The starting design was an 84-residue helical minibinder set against ribosome-binding factor A from Candidatus Taylorbacteria. Every structure and outcome described here was computed, and none was checked by experiment.

Target sequence: MKTDHRSERILSLIARFSAEYIARETGGHSLITVTRVELSDTLKYATIFFTVYPESEEEAALKFLQRRTNDMRGYIDEHVRMAQVPRLKCEIDWGEKNRQKIEDISAKDQKRK

Starting design: MRERFERLRDLFSKVMYAVGRTVHENKQYRRLLKKLFRLSVELQIPLLQAAAAVEAGNDARAEALFREFRRLARKINKVLRKIN

Here is the predicted structure of the unmutated complex.
């Protein structure tokens, strides 16, 4: 069992406020979705995995988030009562991206019928 | 429990694909899109918490989070039907 109650709590808070930060800071021309958050064993680092719709906005979204990790950490720190907010990384969730591509193909097939 | 979570993640993928497509194609429905966007942010939280609860073996919490997720997903689908 790798996740305990404290890690679950920290993950929950990071997920909530990172998603809120991202929603407020994007212009709404793309949907950036947090799909997974991972904590390092020491709780010093957190990786926020995301997808982007439409895919054409993916590179811009990745660049935006990578430049904003410290600002996002500050936003979380302002809204959470914890001793240390982990340092953040933002990465594309390739597994979820592949699942979403499968959904796009399926939707087009249904329309042809 | 892990199989049930994977089915929830599949549902999440379908819902978020529909949200993204709907937002992109229907920018004229400004108030409904703001609600849709807010609900999609809210949906992410129980999914992420359920992943942690399942991994921790906390079945009671995972069950509660599955219910919360499905409740939010139903709200999102209701909004999607109003636009489409």
């Amino acid at each position: 069992m790798k996740t305990d109650h404290r890690s679950e709590r920290i993950l929950s808070l990071i997920a909530r406020f990172s998603a809120e930060y991202i929603a407020r800071e994007t212009g709404g021309h793309s949907l950036i979705t947090v799909t997974r958050v991972e904590l390092s064993d020491t709780l010093k680092y957190a990786t926020i995995f995301f997808t982007v719709y439409p895919e054409s906005e993916e590179e811009a979204a990745l660049k935006f988030l990578q430049r904003r990790t410290n600002d996002m950490r500050g936003y979380i720190d302002e809204h959470v009562r914890m001793a240390q907010v982990p340092r953040l990384k933002c990465e594309i969730d390739w597994g979820e991206k592949n699942r979403q591509k499968i959904e796009d193909i399926s939707a087009k097939d249904q329309k042809r019928k | 429990m892990r199989e049930r979570f994977e089915r929830l993640r599949d549902l999440f993928s379908k819902v978020m694909y529909a949200v993204g497509r709907t937002v992109h194609e229907n920018k004229q429905y400004r108030r409904l899109l703001k609600k849709l966007f807010r609900l999609s942010v809210e949906l992410q939280i129980p999914l992420l918490q359920a992943a942690a609860a399942v991994e921790a073996g906390n079945d009671a919490r995972a069950e509660a989070l599955f219910r919360e997720f499905r409740r939010l997903a139903r709200k999102i689908n209701k909004v999607l039907r109003k636009i489409n």

The binder's first helix lay across the target's strands and C-terminal helix. Its Phe12 and Met16 rested on target Thr33, Val19 on Leu31, and Tyr17, Arg21 and His24 on Tyr53. The second helix ran between the target's N-terminal helix and the strand carrying Thr33 to Arg36, while binder Arg61, on the third, formed a salt bridge with target Glu8. Each new design was made from, and compared with, the best so far, here called the reference.

The first design, Gln44Asp, weakened predicted binding. Gln44, on the binder's second helix, had packed against target Thr33 and hydrogen-bonded to the backbone of Val34. With aspartate, the complex could not be modelled with confidence. The shorter, charged side chain probably could not replace an amide that reached the strand's backbone.

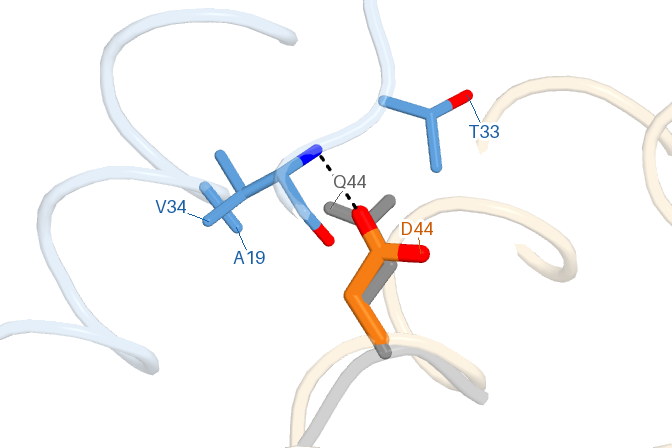
Gln44Asp beside target Ala19, Thr33 and Val34, with the old side chain in gray, the new one in orange and target residues in blue. Dashes in these pictures mark polar contacts in a single prediction; the text goes by what most predictions agree on, which may be fewer bonds.

Leu48Tyr was predicted to be deleterious. One turn along the same helix, leucine had nestled among target Ala15, Val34, Thr35 and Arg36, where helix meets strand. The tyrosine design had no reliable placement, suggesting that a large, rigid ring did not fit this space.

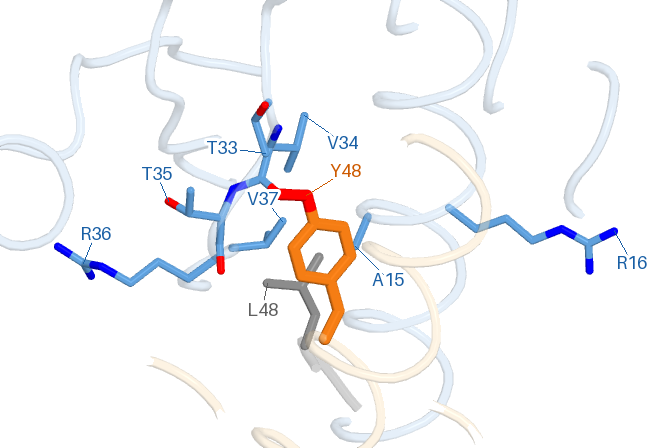
Leu48Tyr among target Ala15, Arg16 and Thr33 to Val37.

Asp10Glu with Phe37His left predicted binding unchanged. Asp10, on the binder's first helix, had only grazed target Arg99, and glutamate made no lasting contact. On the second helix, Phe37 had packed on target Ala23 and Leu31, which the smaller, more polar histidine merely brushed. Binder Ala56 also picked up target Glu8. Close packing at position 37 appeared dispensable.

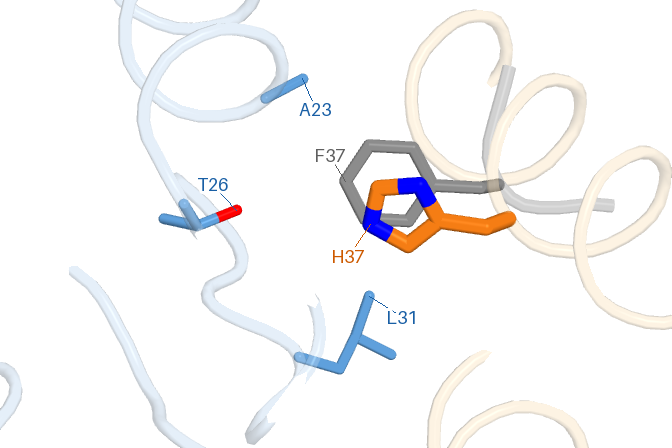
Phe37His near target Ala23, Thr26 and Leu31.

Asp10Glu alone was also predicted to be neutral. The faint contact with target Arg99 again disappeared, and the longer acid formed no salt bridge, so this position seemed to contribute little.

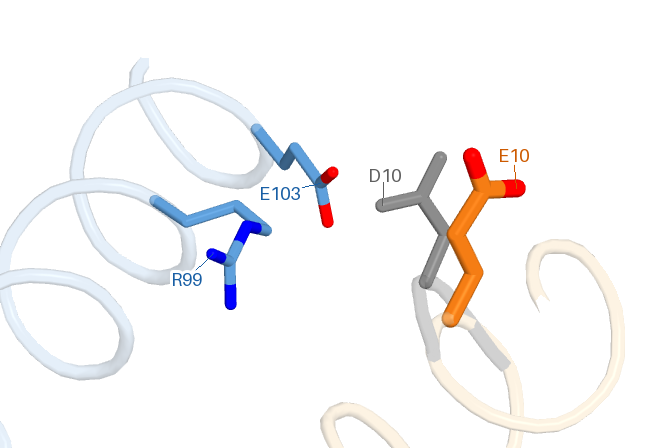
Asp10Glu near target Arg99 and Glu103.

Pairing Leu48Ile with Ala56Ile made no real difference to predicted affinity. Binder Ile48 packed on target Leu11 in place of leucine's partners, and Ile56 only skimmed Thr3, on which alanine had rested. Binder Phe12 shifted from target Thr33 to Thr35, Gln49 moved from Ser12 to Glu8, and Gln44 added packing on Val34. The interface apparently could adjust around an aliphatic residue of leucine's size.

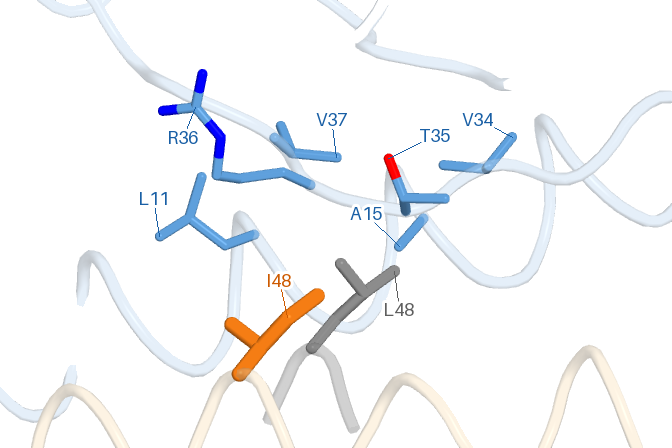
Leu48Ile among target Leu11, Ala15 and Val34 to Val37.

Phe37His together with Leu47His improved predicted binding. Binder His37 again touched target Ala23 and Leu31 only lightly, but His47 packed on Thr35, where leucine had made no steady contact. Binder Arg61 gained a hydrogen bond to target Ser12, Ala56 replaced Ala52 against Glu8, and Arg21 no longer sat near the like-charged Lys111. A polar ring may have suited the threonine surface, but Leu47His was never tried alone, so the gain belonged to the pair. This design became the reference.

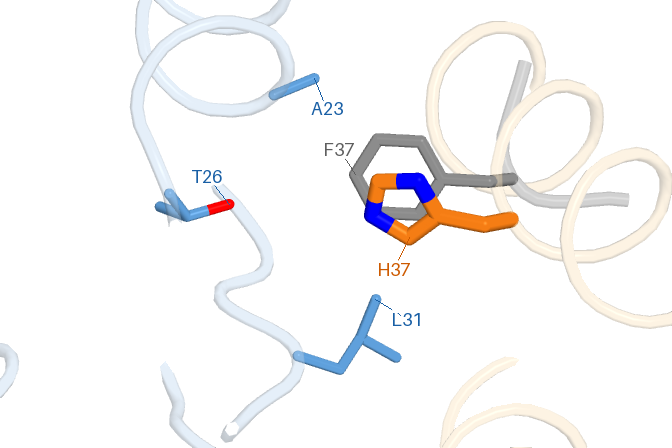
Phe37His beside target Ala23, Thr26 and Leu31.

Predicted affinity decreased with Glu25Asp and Ala56Met. Binder Glu25, on the first helix, had just reached target Tyr53, and aspartate did not. Met56, at the end of the second helix, kept alanine's contact with target Glu8 but exchanged Thr3 for Ser7. These small shifts did not clearly explain the loss.

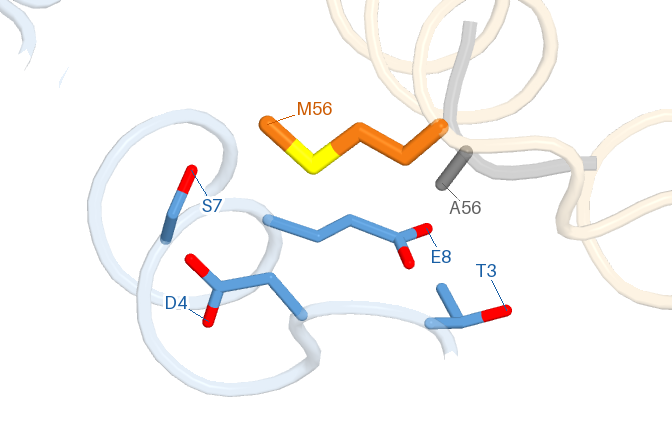
Ala56Met against target Thr3, Asp4, Ser7 and Glu8.

Val41Ile and Gln49His, both on the binder's second helix, brought a predicted loss. Position 41 moved from target Ala23 to Ala19. Gln49 had hydrogen-bonded to both the side chain and backbone of target Ser12, whereas histidine lost the backbone bond and added packing on Glu8. Binder Gln44 and Ala52 gained packing, but Phe12, His47 and Leu48 lost theirs on target Thr33, Thr35 and Val34, respectively. The bulkier pair may have eased the binder off the strand.

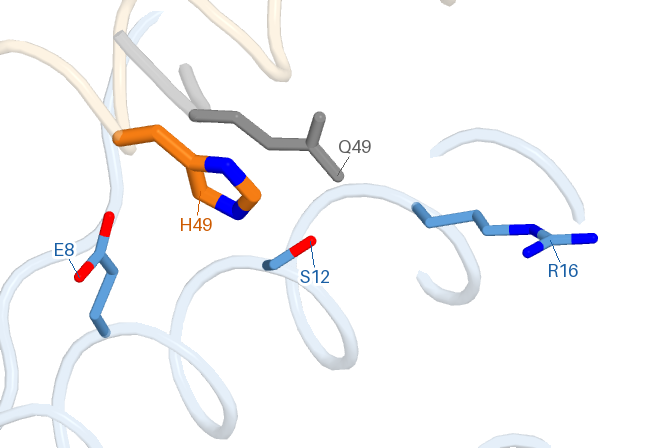
Gln49His with target Glu8, Ser12 and Arg16.

Ser13Trp, Tyr17Arg and Arg61Tyr together made predicted binding far weaker. Binder Ser13 had hydrogen-bonded to target Glu96, Tyr17 had packed on Tyr53 and bonded to Asp104, and Arg61 had engaged Glu8 and Ser12. No dependable complex emerged after the change. Crowding at 13, loss of the ring at 17 and loss of the charge at 61 were all plausible causes.

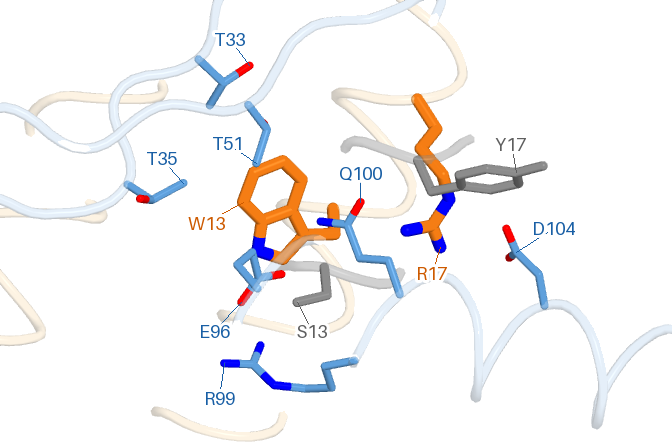
Ser13Trp and Tyr17Arg near target Thr33, Thr35, Thr51, Glu96, Arg99, Gln100 and Asp104.

Combining Lys14Asn, Gln44His and Gln49Leu sharply reduced predicted binding. Binder Lys14 had lain against target Glu103, and the two glutamines had bonded to the backbone at Val34 and Ser12. The new design's position on the target was uncertain. Leucine cannot form side-chain hydrogen bonds and histidine lacks glutamine's flexibility, so lost backbone bonds were a reasonable, though unproven, explanation.

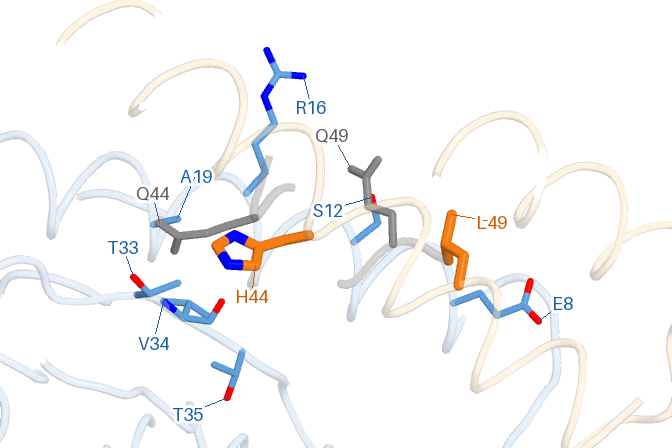
Gln44His and Gln49Leu with target Glu8, Ser12, Arg16, Ala19 and Thr33 to Thr35.

Val23Leu produced a large predicted gain. Valine, on the binder's first helix, had made no consistent contact, whereas leucine reached target Leu31. The extra length probably extended the hydrophobic packing on this residue, and leucine also favors a helix more than valine does. The mutation was carried into the new reference.

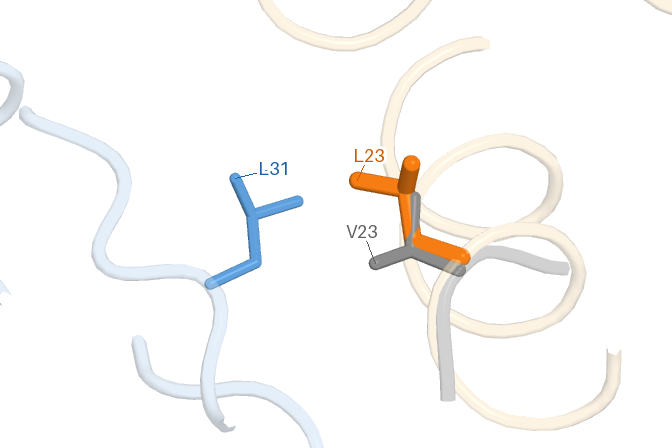
Val23Leu beside target Leu31.

With Met16Arg and Arg21Gln, predicted affinity decreased steeply. On the binder's first helix, Met16 had covered target Thr33, and Arg21 had packed on Tyr53 despite the nearby positive charge of Lys111. The model no longer settled on a trustworthy arrangement. Burying a charge in methionine's place could have been costly, as could shortening the side chain against Tyr53.

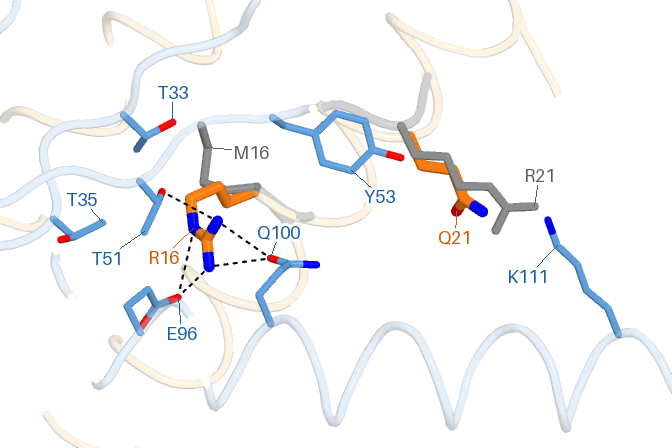
Met16Arg and Arg21Gln near target Thr33, Thr35, Thr51, Tyr53, Glu96, Gln100 and Lys111.

Glu55Gln was predicted to be deleterious. Glu55, late in the binder's second helix, had no regular partner on the target, and glutamine only brushed Met1, Lys2 and Thr3. The contacts gave no explanation, although the negative charge may have helped at a distance, near the target's basic N-terminus.

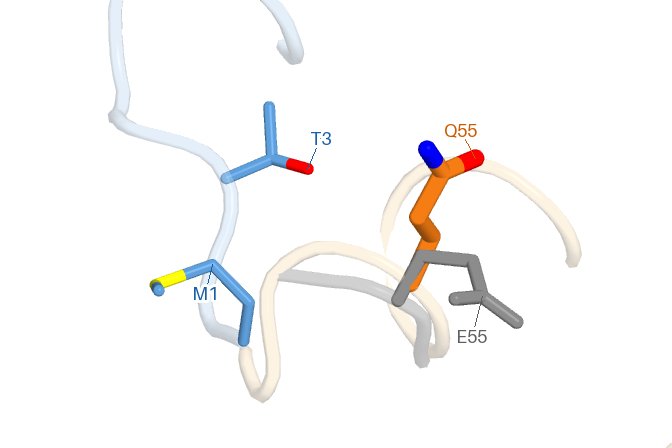
Glu55Gln near target Met1 and Thr3.

Predicted binding was much weaker with Tyr17Pro. The binder's tyrosine had packed on target Tyr53, Glu103 and Asp104 and hydrogen-bonded to the last of these, while proline packed only on Gln100. A new salt bridge from binder Arg21 to target Asp104 did not compensate. Proline removed a broad aromatic surface and, lacking a backbone NH, probably disturbed the first helix too.

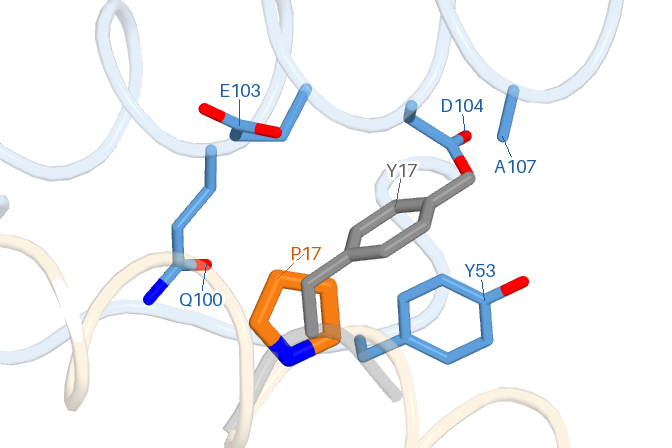
Tyr17Pro among target Tyr53, Gln100, Glu103, Asp104 and Ala107.

Arg9Gln, Leu33Gly and Pro46Ala were jointly predicted to be beneficial. Binder Arg9 had pressed against target Arg99, positive against positive, and the neutral glutamine barely met it. Positions 33 and 46, on the binder's second helix, had no stable target contact before or after. Binder Phe12 gained target Thr35, His37 settled on Ala23, and Val41 moved from Ala23 to Ala19, while His47 left Thr35 and Gln49 lost its bond to the Ser12 side chain. Less repulsion or a more regular helix without proline might have helped, but no mutation was isolated. All three entered the reference.

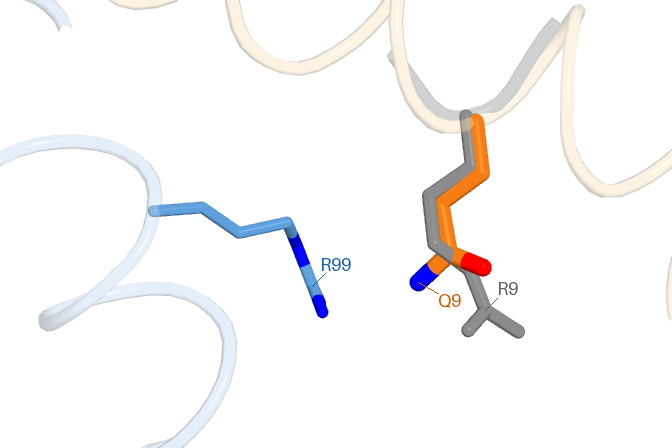
Arg9Gln facing target Arg99.

Phe12His, Ile45Ser and Asn58Val reduced predicted binding. Binder Phe12 had packed on target Thr33 and Thr35, and Ile45 on Arg16, but their more polar replacements only grazed Thr33 and Arg16. In a binder loop, Asn58 had hydrogen-bonded to target Glu8, whereas valine just touched His5. Binder Glu42 lost its salt bridge to target Arg16, along with an unfavorable approach to Glu20, and Gln49 lost its bond to the Ser12 backbone. With packing and polar contacts thinning together, no single cause stood out.

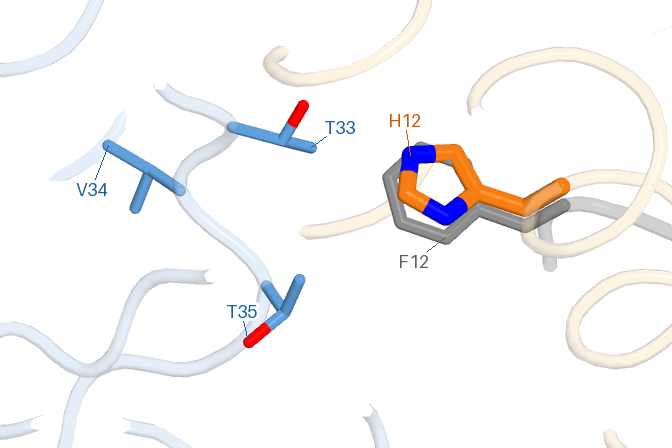
Phe12His over target Thr33, Val34 and Thr35.

Tyr17Phe left predicted binding essentially unchanged. The binder's phenylalanine still packed on target Tyr53 but gave up both the packing and the hydrogen bond with Asp104. Set beside the proline result, this suggested that the ring and an intact helix mattered more than the hydroxyl.

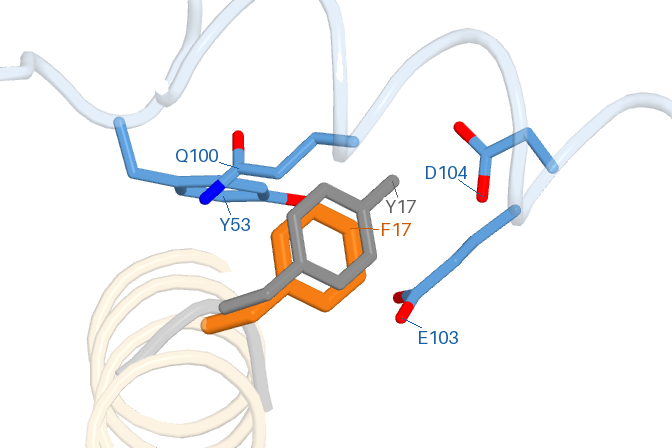
Tyr17Phe among target Tyr53, Gln100, Glu103 and Asp104.

Gln9Arg, Tyr29Asn and His37Phe were together predicted to be neutral. Binder Arg9 returned to the like-charged target Arg99, and loop position 29 stayed clear of the interface. Binder Phe37 added target Leu31 to its contact with Ala23, while Val19 lost Leu31 and Glu42 drew away from Glu20. The effects may have cancelled, but the result cautioned against crediting the earlier gain to charge relief at position 9 alone.

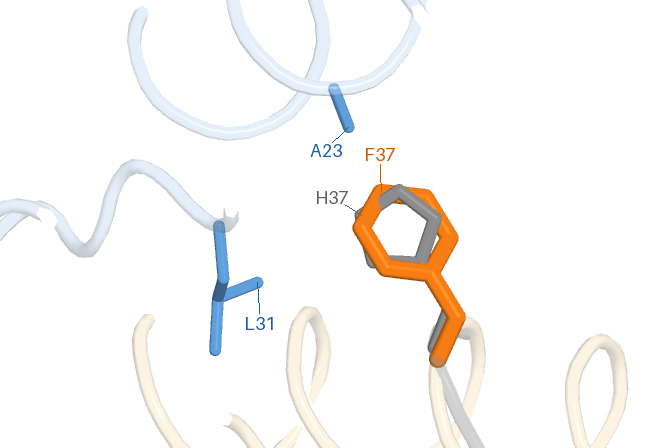
His37Phe against target Ala23 and Leu31.

The best design overall carried Arg9Gln, Val23Leu, Leu33Gly, Phe37His, Pro46Ala and Leu47His. Its interface was modelled confidently, and its predicted binding was far stronger than that of the starting design.

Final design: MRERFERLQDLFSKVMYAVGRTLHENKQYRRLGKKLHRLSVELQIAHLQAAAAVEAGNDARAEALFREFRRLARKINKVLRKIN

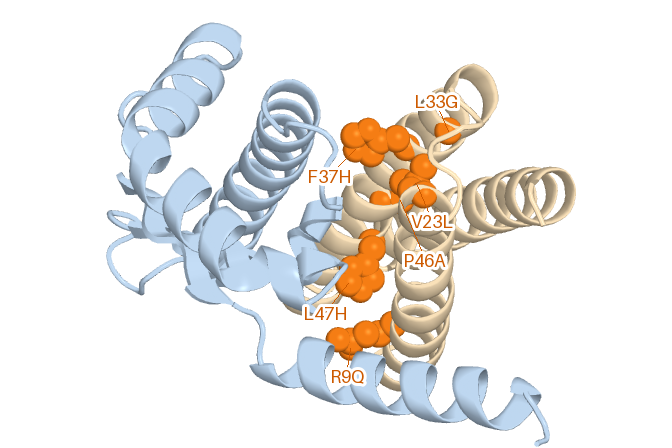
The whole final complex, with the target in pale blue, the binder in pale orange and side chains that differ from the start as orange spheres.

On the binder's first helix, the predictions favored an aromatic ring at 17, either tyrosine or phenylalanine, against target Tyr53, and leucine at 23. That leucine gave the clearest gain from a single mutation, although its contact with target Leu31 was not a steady feature of the final model. On the second helix, they favored glutamine at 44 to bond with the target's Val34 backbone, and a medium-sized aliphatic residue at 48, between the target's helix and strand.

Evidence from combined mutations, and thus less certain, favored nonpolar binder residues at 12 and 16 over target Thr33 and Thr35, and at 45 against Arg16. It also supported keeping the binder's polar contacts: Ser13 with target Glu96, Gln49 with the Ser12 backbone, and Asn58 and Arg61 with Glu8. Binder positions 10 and 37 tolerated the alternatives tried. The predictions argued against proline at 17, aspartate at 44, a bulky ring at 48, removing the acid at 55, and replacing several established contacts at once.